A minibinder against a TfoX N-terminal domain protein from Hoeflea

A phenylalanine on a loop, in a neighborhood rich in methionine and arginine, marked the binding site on the target, a TfoX N-terminal domain-containing protein from Hoeflea. The binder was a 68-residue miniprotein that met this surface with two helices. All structures and effects on binding described here were computed, and none was checked by experiment.

Target sequence, possibly one domain of the protein: MPADLAPRIRSLLADTPHIAEVRMFGGLCFTLNGHMLCADSHTGQLLLRLSAADHQAALGRPGVSPMVMRGRPMAGYLYVARSELAEDAALERWIAMAVAHVSALPPKKSRKKAAAAG

Starting binder: MTREERLKQRLVELYEGHDLFRGIFRESMKMGGASDRQVAEEGRPFDIRFRRRIARTKAQLRAVEAAQ

The two are predicted to dock like this:
């Protein structure tokens, strides 16, 4: 099996502030300022959140497919096959595109439980 | 890690994953022009899947705690 994407992503993001890791459906998601950034998905593909322009430009590339949920393409999200990510430089370029987009978004407020009303 | 600790950890992961998923889904749907009602309706099967997994994990944890 090729090496898991999660450790490689973690290494590339080591100096990026405000990264958090969240497990979802057997995969490992990375958030930036509370926004979804990317994930090592349960199928072993890289999930990325990109700008509309980068998303559109990427769809013609080998190993790239849209994220589809119940027949609906999820705007801004796409998968890159692990076979296209063997080189660290390729992975780094994809992650940089996602960081550029997501870092420009307004930060999300942390959700808090109302555990101590009173 | 004990079975109890693994189940507690899994429960935390399920709650965090559900919250993240809802945000992803809502943001993408709203970018596509969906109303709040459409987001709620289209997201319901995924919410049910998360709730079912959470309920199963809670039941397993109760069983482990009752056996101690």
């Amino acid at each position: 099996m090729p090496a898991d994407l999660a450790p490689r992503i973690r290494s590339l993001l080591a100096d990026t502030p405000h990264i958090a890791e969240v497990r979802m459906f057997g995969g490992l998601c990375f958030t930036l300022n509370g926004h979804m950034l990317c994930a090592d998905s349960h199928t072993g593909q890289l999930l990325l959140r990109l700008s509309a322009a980068d998303h559109q430009a990427a769809l013609g590339r080998p190993g790239v497919s849209p994220m589809v949920m119940r027949g609906r393409p999820m705007a801004g999200y796409l998968y890159v096959a692990r076979s296209e990510l063997a080189e660290d430089a390729a992975l780094e370029r994809w992650i940089a595109m996602a960081v550029a987009h997501v870092s420009a978004l307004p930060p999300k407020k942390s959700r808090k439980k109302a555990a101590a009303a009173g | 890690m004990t079975r109890e600790e693994r189940l507690k950890q899994r429960l935390v992961e399920l709650y965090e994953g559900h919250d993240l998923f809802r945000g992803i889904f809502r943001e993408s749907m709203k970018m596509g022009g969906a109303s709040d009602r459409q987001v709620a309706e289209e997201g319901r099967p995924f919410d049910i899947r998360f709730r079912r997994r959470i309920a199963r994990t809670k039941a397993q944890l109760r069983a482990v705690e009752a056996a101690q």

A script chose the swaps, making each candidate from the parent sequence, the best design up to that point, and comparing it with that parent.

The first candidate had serine in place of Phe21, on the binder's first helix, and tyrosine in place of Glu42, on its second. Phe21 had rested against the target's Met24, Phe25 and Met69, while Glu42 only grazed Arg70 and Arg72. The candidate ranked far worse and could not be placed reliably on the target. Losing a large ring from a nonpolar patch was a plausible cause, though the swaps were not tested separately.

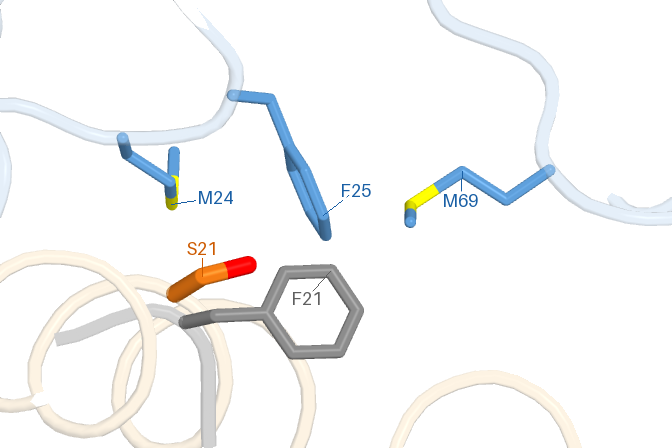
Serine in place of Phe21, laid onto the parent's pose near target Met24, Phe25 and Met69, with the old side chain gray, the new one orange and target residues blue. Each close-up shows one of several predicted models, with close polar atoms joined by dashes; the text follows the consensus of the predictions, so the two can differ.

Next came glutamate in place of Asp19, a first-helix residue in marginal contact with the target's Arg111. Computed binding was essentially unchanged. Glu19 found no lasting partner, suggesting that the extra length offered little at this edge of the site. The parent sequence stayed.

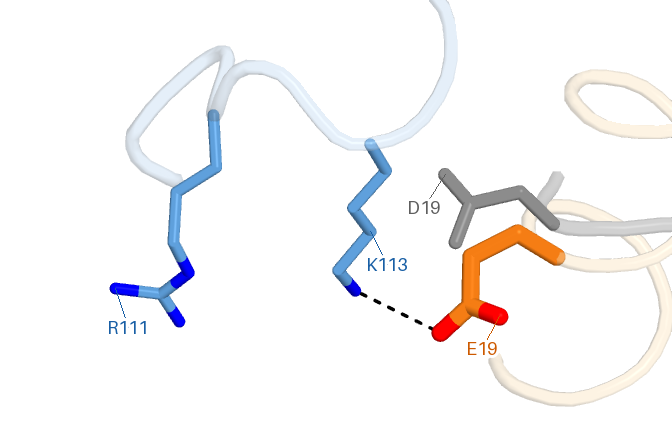
Glutamate in place of Asp19, with target Arg111 and Lys113.

Glutamine in place of Met29, on the first helix, was paired with tyrosine in place of Phe46, on the second. Met29 had lain along the target's Arg72, and Phe46 against Met69 and Arg70 of the same loop. The modelled interaction became much stronger, and both swaps were carried forward. Gln29 kept the Arg72 contact and added a hydrogen bond to the backbone of target Pro73, which methionine's side chain could not donate. Tyr46 kept its predecessor's partners, and binder Glu42 now touched Arg72 and formed a salt bridge with it. A better polar match to the loop may have explained the gain, but neither swap could be credited alone.

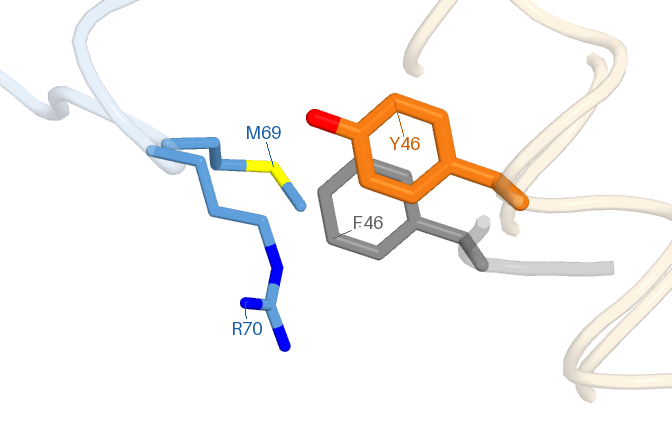
Tyrosine in place of Phe46, with target Met69 and Arg70.

Another candidate carried histidine in place of Ser28. This first-helix serine had nestled against the target's Met74 and Tyr77 and hydrogen-bonded to the backbone of Ala75. Computed binding fell sharply. His28 bonded to the Met69 backbone instead and touched Met69, Arg72 and Met74, while binder Gln29 lost its hold on Arg72 and Pro73, and Ile24 left Tyr77. The ring was probably too large for the serine's space.

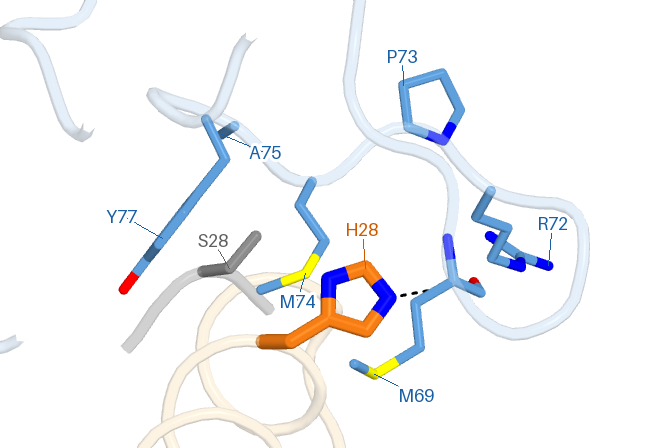
Histidine in place of Ser28, with target Met69, Arg72, Met74, Ala75 and Tyr77.

Tyrosine in place of Phe21 was then combined with histidine in place of Phe50. In the parent sequence, Phe21 touched the target's Met24 and Met69, and Phe50, on the second helix, touched the target's Phe25. The pair ranked far worse and gave no dependable binding arrangement. Both swaps brought polar atoms to nonpolar contacts, a likely cost, although their shares were unknown.

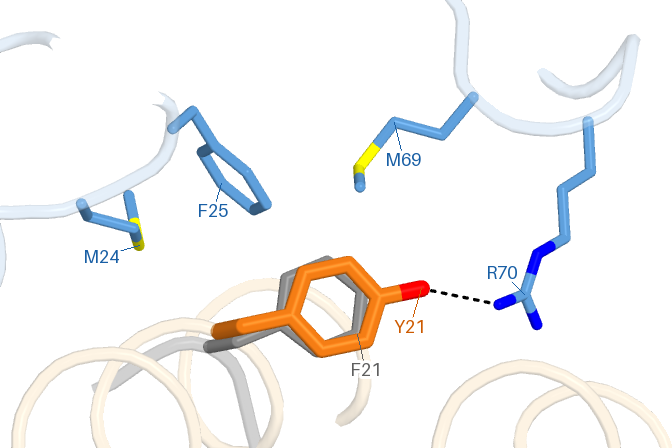
Tyrosine in place of Phe21, with target Met24, Phe25, Met69 and Arg70.

Glutamate in place of Asp19 returned, together with tyrosine in place of Met31. In this parent Asp19 formed a salt bridge with the target's Arg111, and Met31, farther along the first helix, leaned on Ala75. The modelled interaction weakened greatly. Glu19 had no stable partner, while Tyr31 still met Ala75. Binder Gln29 exchanged its hydrogen bond to Pro73 for one to Arg72, Ser28 left Tyr77, and Glu42 gained a salt bridge to Arg70. The earlier neutral result for Glu19 cast suspicion on the bulky tyrosine, but that test had used a different parent.

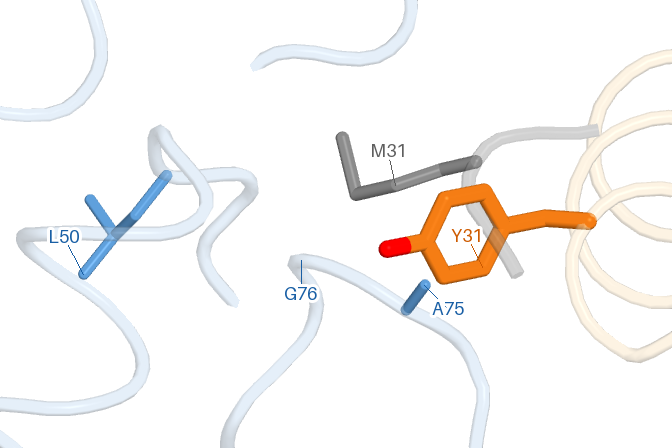
Tyrosine in place of Met31, with target Leu50, Ala75 and Gly76.

The next swap put proline in place of Glu27, which reached from the first helix to form salt bridges with the target's Arg49 and Lys108. It ranked far worse, and the position of the binder became uncertain. Proline has neither a charge nor a backbone amide hydrogen, so it probably both removed the bridges and distorted the helix.

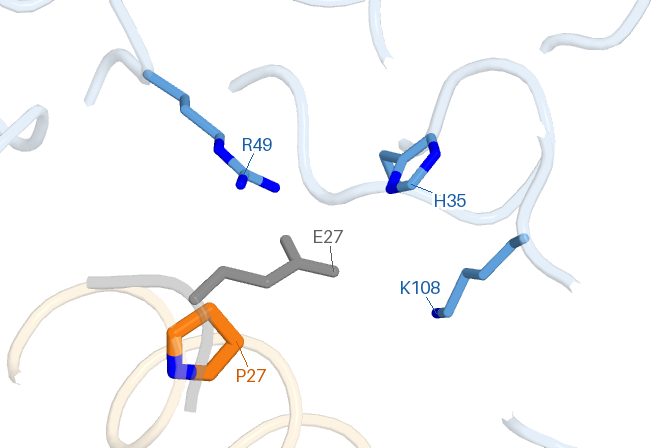
Proline in place of Glu27, with target His35, Arg49 and Lys108.

Asparagine in place of Val12 came with methionine in place of Ile24, both on the first helix. Val12 had no consistent target contact, whereas Ile24 touched the target's Met24, Met36 and Tyr77. Computed binding went up, and this candidate became the parent sequence. Asn12 remained clear of the target. The binder's new Met24 kept Met36 and Tyr77 and reached Met67 and Met74, while binder Leu20 took over the contact with the target's Met24. A longer, flexible side chain plausibly filled this methionine-lined surface better, though a contribution from Asn12 could not be excluded.

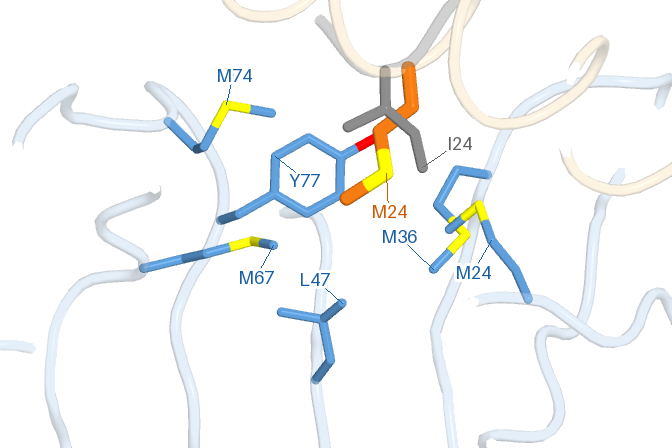
Methionine in place of Ile24, with target Met24, Met36, Met67, Met74 and Tyr77.

Glutamate in place of Gly32 added a side chain where the first helix had only brushed the target's Ala75. The candidate ranked worse. Glu32 did contact Ala75, but the binder's Leu20, Met24 and Phe25 lost the target's Met24, Met74 and Arg72, respectively. The added bulk may have nudged the helix from its seat.

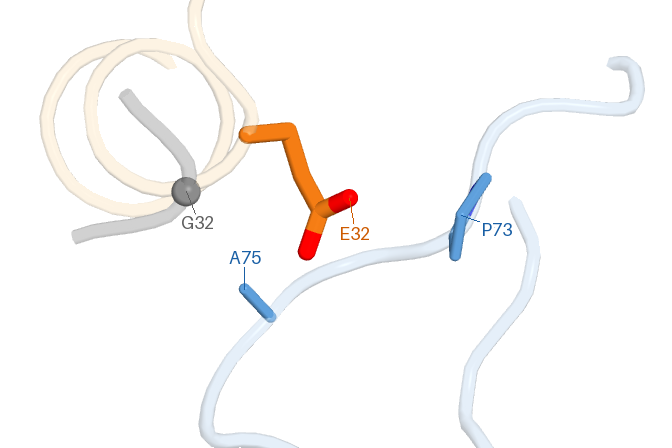
Glutamate in place of Gly32, with target Pro73 and Ala75.

Aspartate in place of Glu27 shortened an acid that now hydrogen-bonded to the target's His35 as well as pairing with Arg49 and Lys108. The ranking hardly moved, and the parent kept its glutamate. Asp27 lost the His35 bond but preserved both salt bridges, suggesting that charge mattered more here than reach.

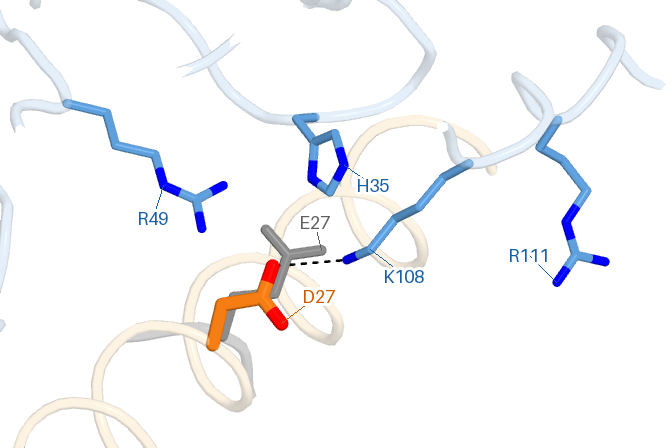
Aspartate in place of Glu27, with target His35, Arg49, Lys108 and Arg111.

One candidate put tyrosine in place of both Phe25 and Ser28 on the binder's first helix. Phe25 had touched the target's Arg72 and Met74, and Ser28 had held its place by Met74, Ala75 and Tyr77. It ranked far worse, with no trustworthy model of the complex. Crowding at position 28 would agree with the histidine result, leaving the effect of Tyr25 unknown.

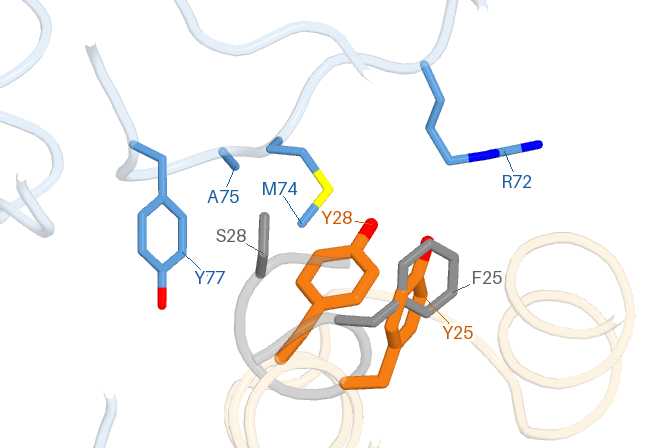
Tyrosines in place of Ser28 and Phe25, laid onto the parent's pose, with target Arg72, Met74, Ala75 and Tyr77.

Valine in place of Ser28 was a more modest change to the residue bonded to the target's Ala75 backbone. Computed binding dropped steeply. Val28 touched Met74, Ala75 and Tyr77 but could not make the hydrogen bond. Binder Glu42 gained a salt bridge to Arg70, while the binder's Leu20, Met24 and Phe25 each lost a partner. The position apparently needed serine's hydroxyl, its small size, or both.

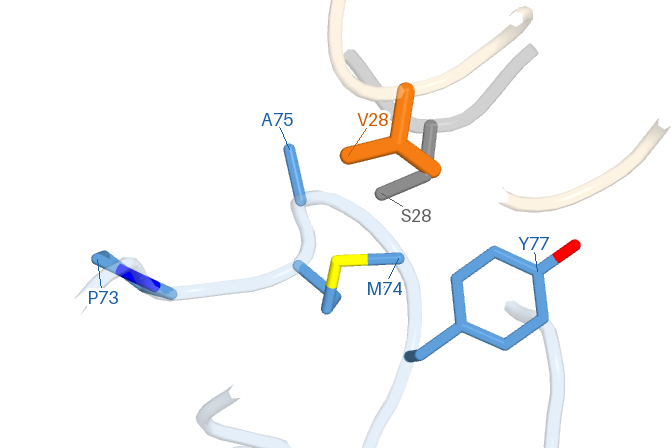
Valine in place of Ser28, with target Pro73, Met74, Ala75 and Tyr77.

Isoleucine in place of Glu13 altered a first-helix residue lying against Arg23, on a target strand. The modelled interaction got weaker. Ile13 made no persistent contact, probably because a shorter, uncharged side chain suited the arginine less well than an acid.

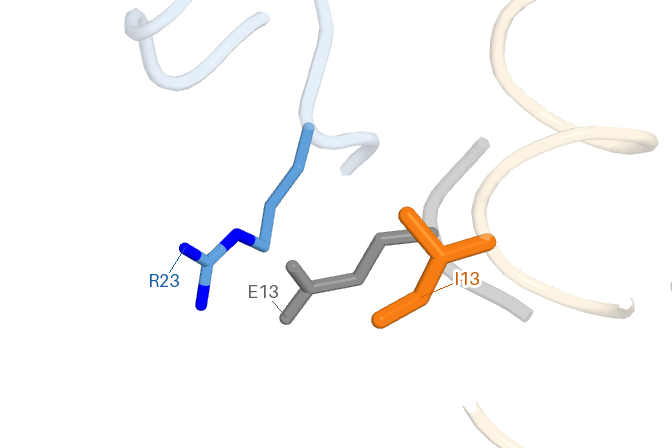
Isoleucine in place of Glu13, with target Arg23.

Asparagine in place of the binder's Met24 was tried with lysine in place of Tyr46. The methionine had lain among the target's Met36, Met67, Met74 and Tyr77, and the tyrosine against Met69 and Arg70. This candidate ranked far worse, and its placement was unreliable. A short amide among methionines and a positive charge beside Arg70 were both plausible liabilities.

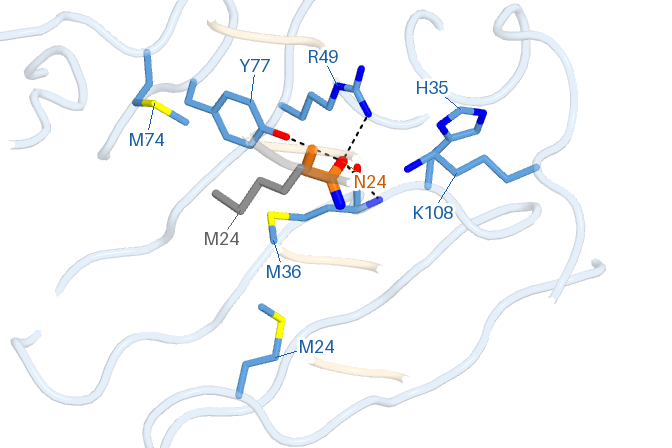
Asparagine in place of binder Met24, with target Met24, Met36, Arg49, Met74 and Tyr77.

Isoleucine in place of Ser28 accompanied tyrosine in place of Gln29. These neighbors had hydrogen-bonded to the target's loop, Ser28 to the Ala75 backbone and Gln29 to Arg72 and the Pro73 backbone. Computed binding went down by a wide margin. Ile28 touched Met74 and Tyr77, and Tyr29 touched Arg72 and Met74, but the hydrogen bonds were gone. The binder shifted, gaining contacts with Met69 and Arg70 while its Met24 lost Met67 and Met74. Nonpolar contact seemed a poor substitute for the bonds that had positioned the helix.

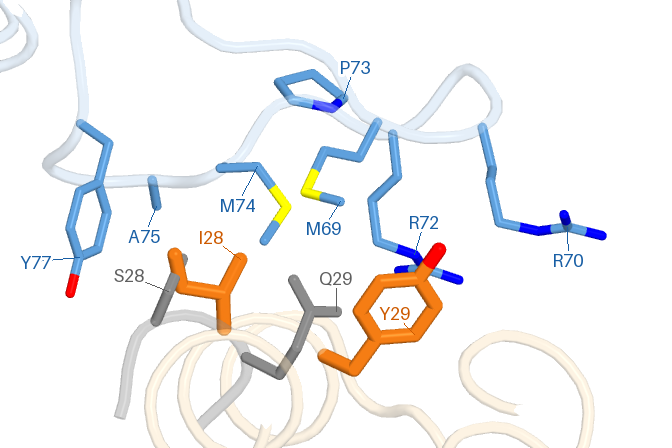
Tyrosine in place of Gln29 and isoleucine in place of Ser28, with target Arg72, Pro73, Met74, Ala75 and Tyr77.

Valine in place of Leu20 trimmed a first-helix side chain that spanned the target's Val22, Met24, Cys29, Thr31 and Met36, all on strands. It ranked worse. Val20 kept the first two and Thr31 but no longer met Cys29 or Met36, so it probably left part of this largely nonpolar surface unfilled.

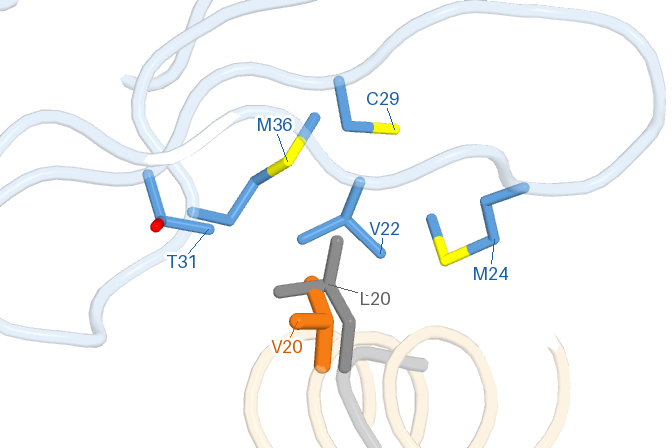
Valine in place of Leu20, with target Val22, Met24, Cys29, Thr31 and Met36.

Tyrosine in place of the binder's Arg49 changed a second-helix residue with no regular target contact in the parent sequence. The modelled interaction grew stronger, and the swap was kept. Tyr49 settled against the target's Phe25. Contact between the two aromatic rings likely outweighed losses elsewhere, where binder Phe25 left Arg72 and Glu27 lay less closely against the target's Arg49.

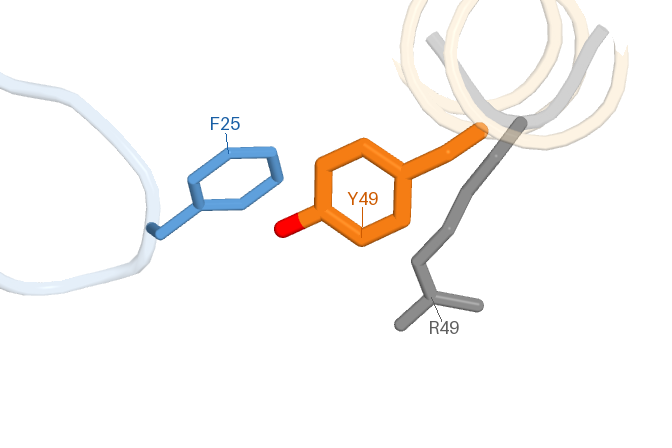
Tyrosine in place of binder Arg49, with target Phe25.

Tyrosine in place of Gly23 was combined with asparagine in place of the binder's adjacent Met24. Gly23 had only skimmed the target's Lys108, while Met24 touched Met36, Met67, Met74 and Tyr77. Computed binding declined heavily. Tyr23 met His35 and Lys108, and Asn24 hydrogen-bonded to the target's Arg49 and Tyr77 but lost Met67 and Met74. Binder Leu20 left Cys29, and Glu27 lost its bridge to Lys108. Both candidates with Asn24 had fared poorly, consistent with a need for nonpolar bulk there, although neither isolated it.

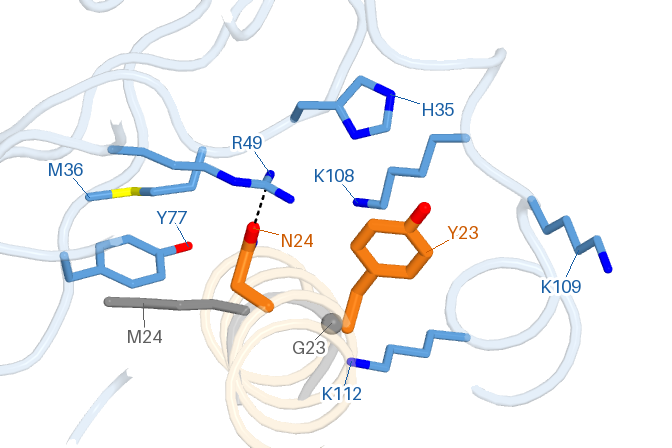
Asparagine in place of binder Met24 and tyrosine in place of Gly23, with target His35, Met36, Arg49, Tyr77 and Lys108.

Tyrosine in place of Ser28 appeared again, with lysine in place of Glu42. Ser28 had sat by the target's Met74, Ala75 and Tyr77, and Glu42 against Arg72. The candidate ranked far worse and yielded no credible bound structure. The ring probably crowded the loop, and lysine may have been repelled by the arginine.

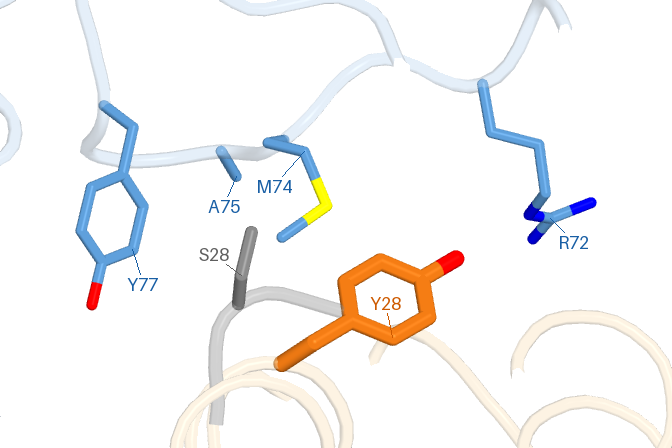
Tyrosine in place of Ser28, laid onto the parent's pose, with target Arg72, Met74, Ala75 and Tyr77.

The best design overall carried Asn12, Met24, Gln29, Tyr46 and Tyr49. It ranked far better than the starting binder, and its interface was predicted with confidence.

Final binder: MTREERLKQRLNELYEGHDLFRGMFRESQKMGGASDRQVAEEGRPYDIYFRRRIARTKAQLRAVEAAQ

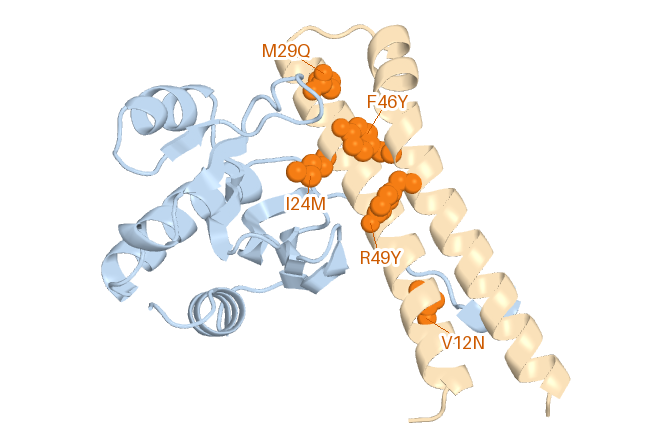
The whole final complex, with the target pale blue, the binder pale orange and side chains that differ from the start as orange spheres.

The predictions favored a nonpolar center on the binder: leucine at 20 across the target's strands, phenylalanine at 21 against Met24, Phe25 and Met69, and methionine at 24 among Met36, Met67, Met74 and Tyr77. Aromatic residues at binder positions 49 and 50 met the target's Phe25, while those at 25 and 46 met Met74 and Met69. Of these preferences, only Leu20 and Tyr49 were tested by single swaps.

Around that center, the models favored small, hydrogen-bonding serine at 28 for the Ala75 backbone and, less certainly, glutamine at 29 for Arg72 and Pro73. They preferred glutamate at 13 beside Arg23 and accepted either acid at 27, facing the target's Arg49 and Lys108. They argued against anything larger than serine at 28, proline at 27, a shorter side chain at 20 and glutamate at 32. On the weaker evidence of paired swaps, they also disfavored polar groups at 21, 24 and 50, a ring at 31, and lysine at 42 or 46 beside the target's loop arginines.